# Swaps in a nanobody designed against a DUF2325 domain

An arginine projecting from a helix marked the site addressed on the target, a DUF2325 domain-containing protein from Myxococcota. Beside that helix lay an exposed strand bearing two valines and a tyrosine. Every structure and binding effect described here was computed, and none was measured.

Target sequence: MPPSKSAEPSTVLLLGGKGGLLRHYRDAVEEQGYKLRYFEKRLPSNQRRTLGKVALVVVMVNMMSHALLNQAREAADEGASVVYLKTASVSALRDALSRRA

Starting nanobody: QVQLVESGGGLVQAGGSLRLSCAASGSVSSILSMGWYRQAPGKERELVAAISSDGNTYYADSVKGRFTISRDNAKNTVYLQMNSLKPEDTAVYYCNFLFGYVSRGLPRLRSYWGKGTPVTVSS

The two are predicted to dock like this:
């Protein structure tokens, strides 16, 4: 179930994966009523506060750098819901999002 | 349900070596990353070295060439070999495991921290 139907949808933060698939990742996320924020290699510190309400962090570990692993660690320490995928595939992301609902 | 036990710290003279160990006990199904952090008095905790489940390693610039991270998968243990130690390496060293588990049908992440092992490097 996506979050409240307020004027601003909640955000899915996606870390890792393949940048060339961004449009497809966005389609999968928006199908579930969320907004996508995507960072292939790392979340820049100056953009951390621009994320808004983050409903879910999805990390594609198969393609992760040490910077992404550290950011996933930080998110988990702060109590965020962090899902990891062992693949960069759009279908895996779509499946994970539909199972959350 | 996972406990991390660190060992190997202590007092050593500059130029010396120490080998830190951190073992995970309990039910451990998927370890994605293991790492070593350190925190000196009055400073923020910093990542020193990490090793991912696929064997990729990371080192902070301040320790490259002097420290080596390694793992023993059979024992769920991570090691940090610290050579050519300097007084500025003095800190409490913490191990961290980034660990995967399934909850409500989804693969999720959890981070576990050790209690820390003090390292003091004297001149």
């Amino acid at each position: 179930m996506p979050p409240s139907k307020s004027a601003e949808p909640s955000t899915v933060l996606l870390l890792g994966g393949k940048g060339g698939l961004l449009r497809h990742y966005r389609d999968a996320v928006e199908e579930q009523g969320y907004k996508l924020r995507y960072f292939e290699k790392r979340l820049p510190s100056n953009q951390r506060r621009t994320l808004g309400k983050v409903a879910l962090v999805v990390v594609m570990v198969n393609m992760m750098s040490h910077a992404l692993l550290n950011q996933a660690r930080e998110a988990a320490d702060e109590g965020a819901s962090v899902v990891y995928l062992k693949t960069a595939s759009v279908s895996a992301l779509r499946d994970a999002l539909s199972r959350r609902a | 349900q996972v406990q991390l036990v660190e060992s190997g710290g202590g007092l050593v003279q500059a130029g010396g070596s120490l080998r830190l160990s951190c073992a995970a006990s309990g039910s451990v199904s998927s370890i994605l990353s293991m790492g070593w952090y350190r925190q000196a008095p009055g400073k923020e905790r910093e990542l020193v070295a990490a090793i991912s489940s696929d064997g990729n390693t990371y080192y902070a610039d301040s320790v490259k060439g002097r420290f080596t991270i390694s793992r023993d998968n059979a024992k769920n243990t991570v090691y940090l070999q610290m050579n050519s130690l300097k007084p500025e390496d003095t800190a409490v060293y913490y191990c961290n495991f980034l660990f995967g588990y399934v909850s409500r049908g989804l693969p999720r992440l959890r981070s576990y921290w050790g209690k820390g092992t003090p390292v003091t490097v004297s001149s």

Numbering was sequential along each chain and followed no antibody scheme. In the starting model, binder residues Ser33, Tyr37, Asn96, Leu98 and Trp113 surrounded the target's Arg73, while the binder's CDR3 loop paired with the strand at target Val82 and Tyr84. Each trial altered the running best, initially this design, and was compared with it.

## Trial 1: p.Asp54Val

The CDR2 swap p.Asp54Val was predicted to be very harmful. Binder Asp54 had made no steady contact with the target, yet the valine variant could not be placed with confidence. Contacts did not explain this, although a β-branched residue may have suited the loop poorly.

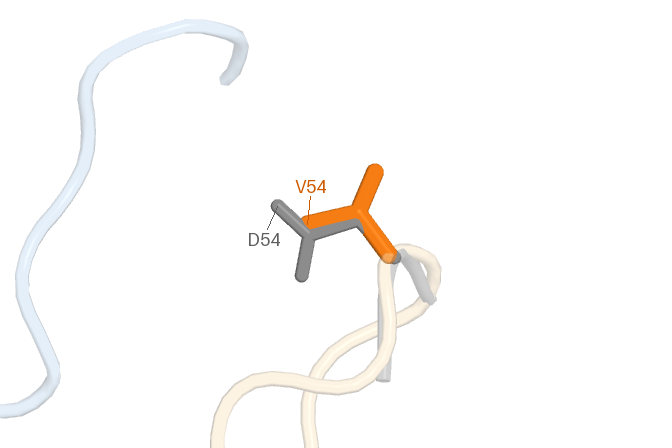
p.Asp54Val overlaid on the earlier pose, with the old side chain gray and the new one orange; target residues, blue in close-ups, are too distant to appear. These views use one predicted model apiece and draw its polar contacts as dashes; some don't hold up in repeat predictions, and the text doesn't count them.

## Trial 2: p.Leu109Tyr

With p.Leu109Tyr in CDR3, the design ranked far worse. The leucine had rested against target Val82 and Tyr84 and formed a backbone hydrogen bond with Val82. Tyrosine left no reliable pose, suggesting that an aromatic ring fitted this hydrophobic patch badly.

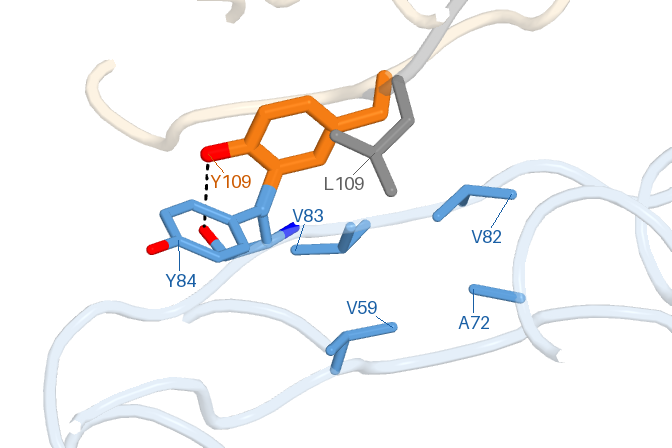
p.Leu109Tyr with target Val59, Ala72, Val82, Val83 and Tyr84.

## Trial 3: p.Gly100Ala

The CDR3 swap p.Gly100Ala made the nanobody much less likely to bind, by the model. Binder Gly100 had only grazed target Tyr84, but one added methyl group left the docking uncertain. The loop may have needed the backbone freedom of glycine, or lacked room for a side chain.

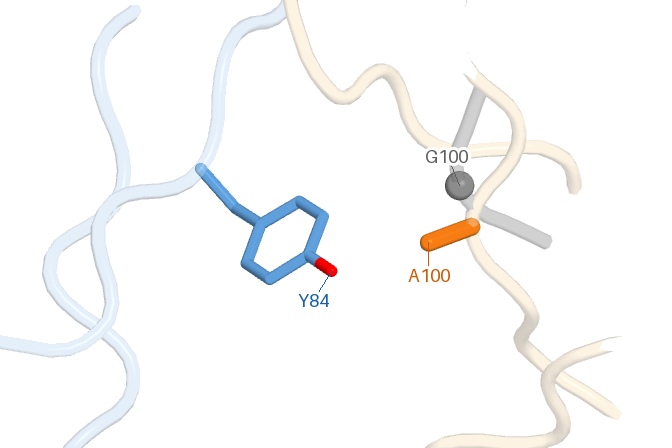
p.Gly100Ala beside target Tyr84.

## Trial 4: p.Ser111Tyr

The p.Ser111Tyr variant was expected to be a far weaker binder. This CDR3 serine had hydrogen-bonded to target Asp77, and no dependable complex emerged with tyrosine. Both carry a hydroxyl, but tyrosine holds it much farther out, on a ring that probably crowded the helix.

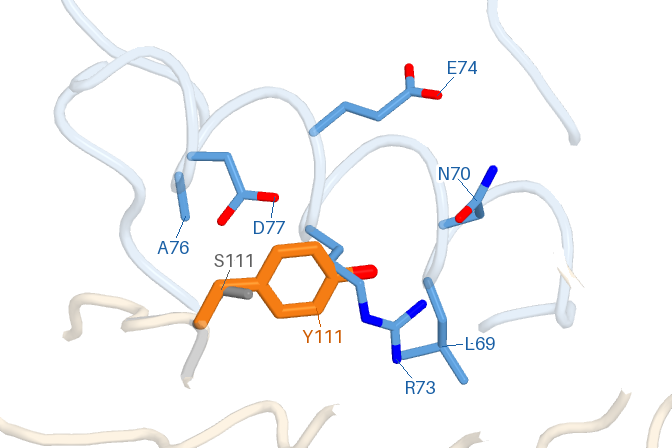
p.Ser111Tyr overlaid on the earlier pose, near target Leu69, Asn70, Arg73, Glu74, Ala76 and Asp77.

## Trial 5: p.Asp54Gly and p.Gly100Leu

Together, p.Asp54Gly in CDR2 and p.Gly100Leu in CDR3 ranked far worse. Binder Asp54 had lacked a lasting contact and Gly100 had merely brushed target Tyr84, yet the variant had no trustworthy pose. This agreed with the earlier results at both positions, though neither swap could be blamed individually.

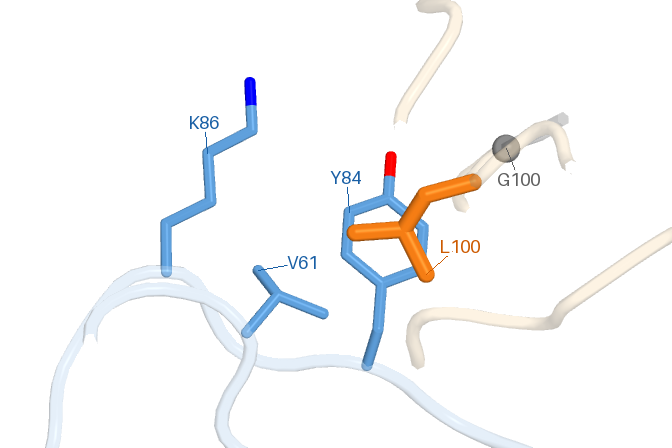
p.Gly100Leu overlaid on the earlier pose, near target Val61, Tyr84 and Lys86.

## Trial 6: p.Leu32His

In CDR1, p.Leu32His was predicted to be harmless, ranking about level with the running best. Histidine lay against target Tyr84 as leucine had, so this contact apparently tolerated either an aliphatic chain or a polar ring. The swap was not carried forward.

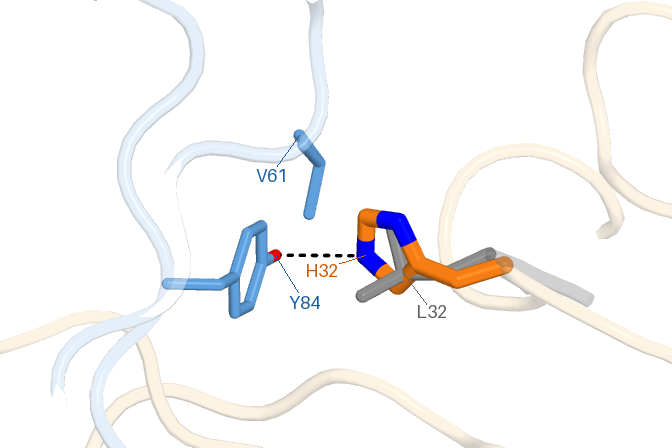
p.Leu32His with target Val61 and Tyr84.

## Trial 7: p.Ser111Leu

A much weaker binder was expected from p.Ser111Leu. Leucine could not supply the serine's hydrogen bond to target Asp77, and the model found no convincing placement. A larger, nonpolar group probably sat poorly next to the carboxylate.

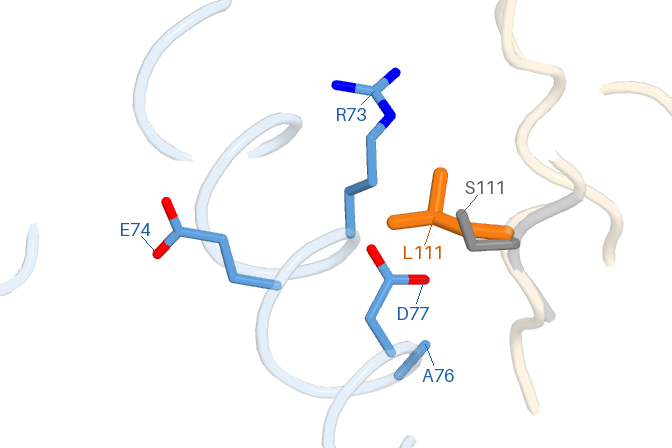
p.Ser111Leu overlaid on the earlier pose, near target Arg73, Glu74, Ala76 and Asp77.

## Trial 8: p.Leu106Tyr

The CDR3 swap p.Leu106Tyr ranked far worse. The leucine had nestled among target Val83, Ala96, Arg99 and Arg100, between the strand and the C-terminal helix. With tyrosine the pose became unreliable, perhaps because the long, rigid ring did not fit that space.

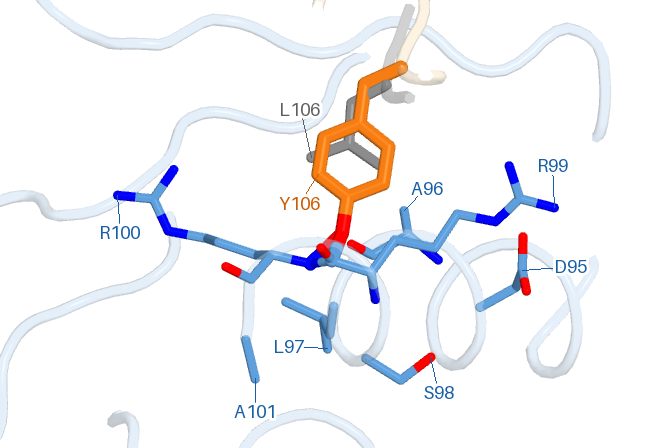
p.Leu106Tyr beside target residues Asp95 to Ala101.

## Trial 9: p.Ser33Ile

After p.Ser33Ile in CDR1, the design was about as likely to bind as before, by the model. The serine's hydrogen bond to target Arg73 gave way to a hydrophobic contact with target Leu69. The loss and gain may have cancelled, and serine was retained.

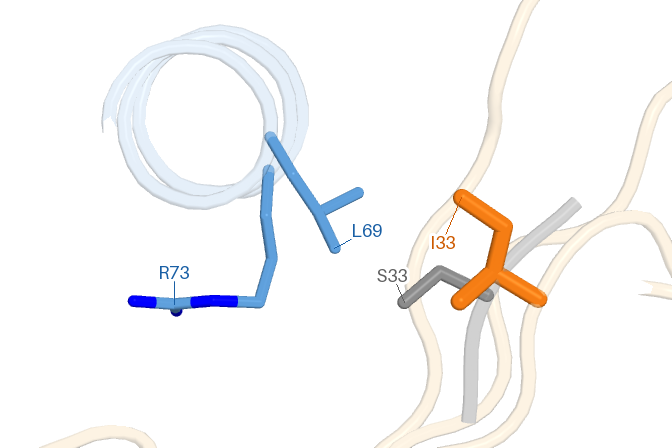
p.Ser33Ile with target Leu69 and Arg73.

## Trial 10: p.Ser111Asn

The swap p.Ser111Asn was predicted to be harmful. Asparagine leaned on target Arg73 but did not reproduce the hydrogen bond to Asp77. The penalty was smaller than with tyrosine or leucine, suggesting that polarity helped but that the short reach of serine also mattered.

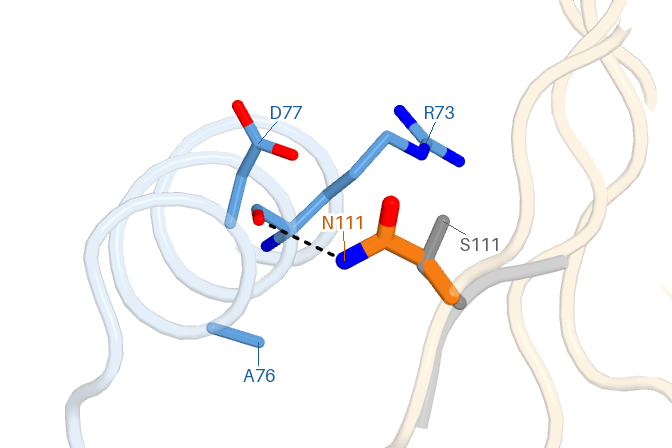
p.Ser111Asn with target Arg73, Ala76 and Asp77.

## Trial 11: p.Asn96Glu

With p.Asn96Glu at the base of CDR3, the nanobody was far less likely to bind, by the model. Binder Asn96 had both touched and hydrogen-bonded to target Arg73. Glutamate could in principle form a salt bridge there, but no credible pose resulted, possibly because the longer side chain disturbed the close fit around the arginine.

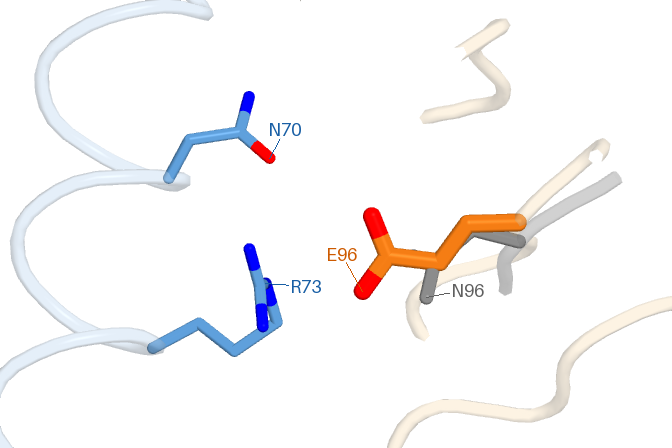
p.Asn96Glu with target Asn70 and Arg73.

## Trial 12: p.Leu109Trp and p.Ser111Arg

The pairing of p.Leu109Trp with p.Ser111Arg was predicted to be severely harmful. It replaced both the leucine on target Val82 and Tyr84 and the serine bonded to target Asp77, leaving the binding mode unresolved. Arginine offered a charge complementary to Asp77, but added bulk at either position could have caused the drop.

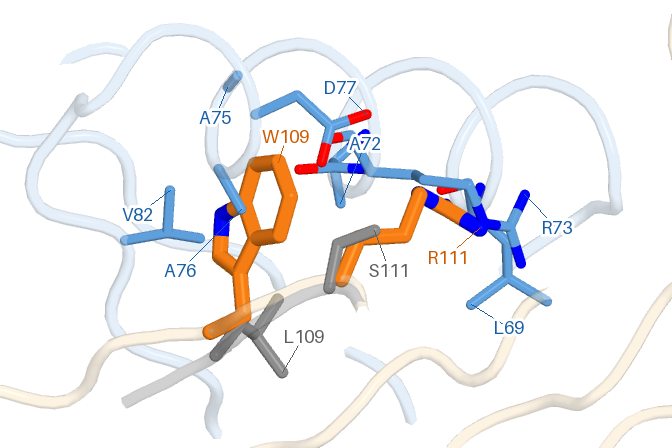
p.Leu109Trp and p.Ser111Arg overlaid on the earlier pose, near target Leu69, Ala72, Arg73, Ala76, Asp77 and Val82.

## Trial 13: p.Pro107Asn

The CDR3 swap p.Pro107Asn was predicted to be helpful, and the variant became the running best. Asparagine kept the proline's backbone hydrogen bond and packing with target Tyr84, while the contact with Val83 lapsed. No new contact at this position explained the gain. Removing the proline ring, which restricts the backbone and leaves it without an amide hydrogen, may have eased pairing with the strand.

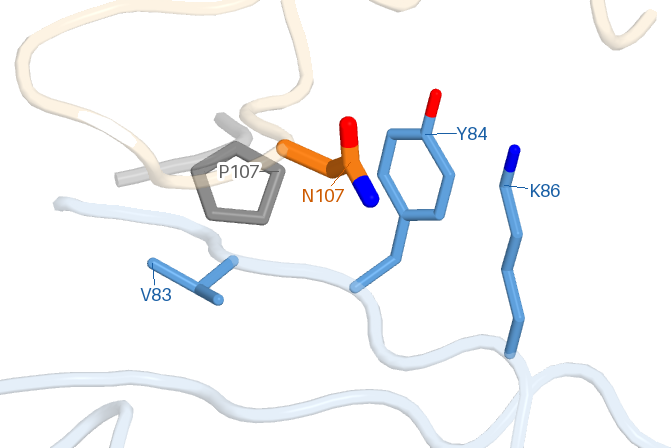
p.Pro107Asn with target Val83, Tyr84 and Lys86.

## Trial 14: p.Ile51Val and p.Arg108Tyr

Adding p.Ile51Val in CDR2 and p.Arg108Tyr in CDR3 gave a design expected to be a stronger binder, and both were carried forward. Binder residue 51 only skimmed target His66, before and after. At 108, a hydrogen bond to target Ser81 was exchanged for packing against Val83 and a hydrogen bond to target Arg100.

Tyrosine plausibly suited this spot by covering a hydrophobic side chain and removing a positive charge near the target's arginines. The swaps were not tested separately, however, so neither could take the credit.

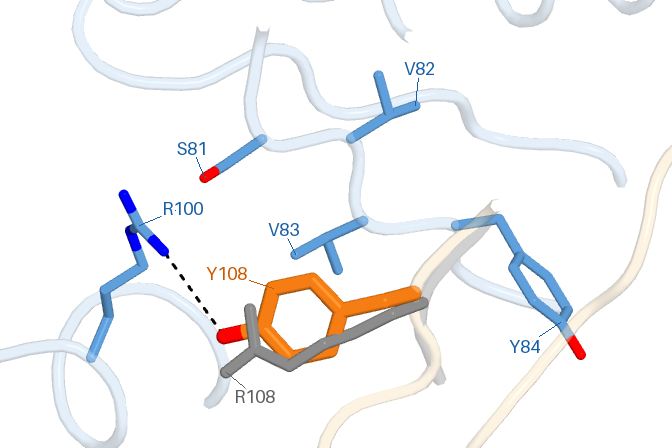
p.Arg108Tyr with target Ser81, Val82, Val83, Tyr84 and Arg100.

## Trial 15: p.Leu109Phe

Against the new running best, p.Leu109Phe ranked far worse. Phenylalanine preserved the leucine's contacts with target Val82 and Tyr84, including the backbone hydrogen bond, and also reached Val59 and Ala72. The extra contacts did not account for the decline. Since every variant with an aromatic residue here fared badly, ring size or shape was a likelier problem than tyrosine's hydroxyl.

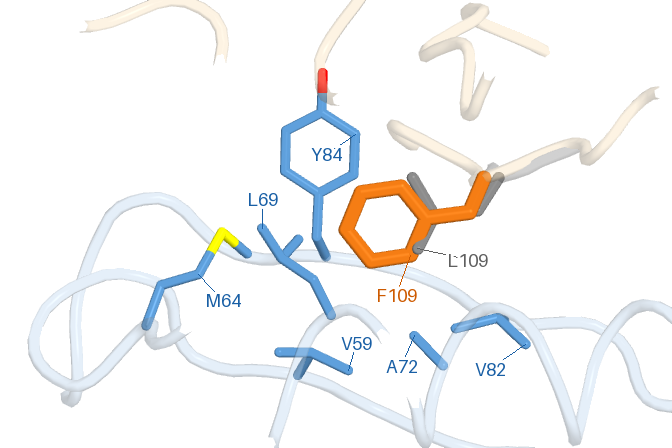
p.Leu109Phe with target Val59, Met64, Leu69, Ala72, Val82 and Tyr84.

## Trial 16: p.Asn96His

The p.Asn96His variant was expected to be a weaker binder. In the running best, binder Asn96 lay against target Arg73 without its earlier hydrogen bond. Histidine kept that contact, but binder Leu98 lost its own with Arg73. As with glutamate, a larger residue seemed to upset the arrangement around the arginine.

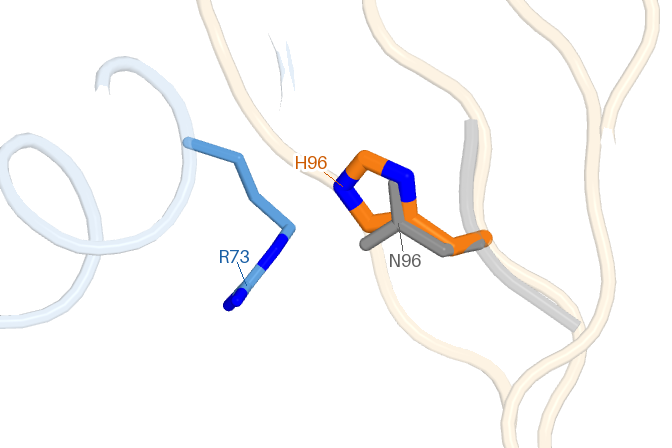
p.Asn96His beside target Arg73.

## Trial 17: p.Asn107Gly and p.Tyr108Gln

Combining p.Asn107Gly and p.Tyr108Gln made the design much less likely to bind, by the model. Glycine retained the backbone hydrogen bond to target Tyr84 but no longer packed against it. Glutamine made only glancing contact with the strand, losing the tyrosine's interactions with target Val83 and Arg100. Binder Trp113 also came away from target Arg73. Backbone pairing alone appeared insufficient, though the two swaps' effects could not be separated.

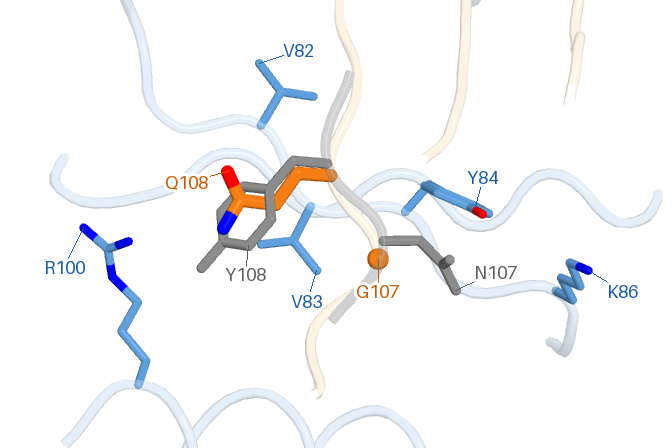
p.Asn107Gly and p.Tyr108Gln with target Val82, Val83, Tyr84, Lys86 and Arg100.

## The final design and what the target favored

The best design overall came from trial 14 and carried p.Ile51Val, p.Pro107Asn and p.Arg108Tyr. It ranked far better than the start, with a moderately confident predicted interface.

Final nanobody: QVQLVESGGGLVQAGGSLRLSCAASGSVSSILSMGWYRQAPGKERELVAAVSSDGNTYYADSVKGRFTISRDNAKNTVYLQMNSLKPEDTAVYYCNFLFGYVSRGLNYLRSYWGKGTPVTVSS

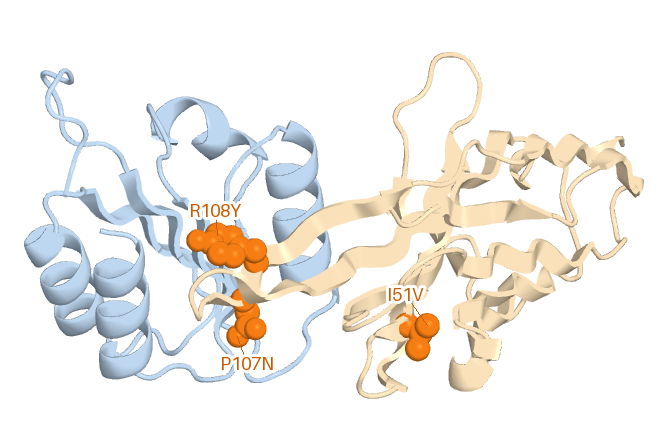
The final complex, with the target pale blue, the binder pale orange and the side chains changed by p.Ile51Val, p.Pro107Asn and p.Arg108Tyr as orange spheres.

Along the target's strand, the predictions favored backbone pairing supported by fitted side chains. Binder Asn107, preferred over proline, paired with target Tyr84, and Leu109 paired with Val82. Binder Tyr108 bridged target Val83 and Arg100, while Leu106 lay against target Ala96, Arg99 and Arg100.

On the central helix, they favored a compact Asn96 beside target Arg73 and a small hydrogen-bonding Ser111 at target Asp77. Binder Tyr37, Leu98 and Trp113 also enclosed that arginine, and Leu47, Asn56 and Tyr58 met target Asn70 or His66, but none of these was varied. Binder positions 32 and 33 each tolerated the one alternative tried.

The predictions argued against aromatic rings at binder positions 106 and 109, larger residues at 96 and 111, and trimming 107 and 108 together. They also favored keeping binder Asp54 and Gly100, although these made little or no contact with the target.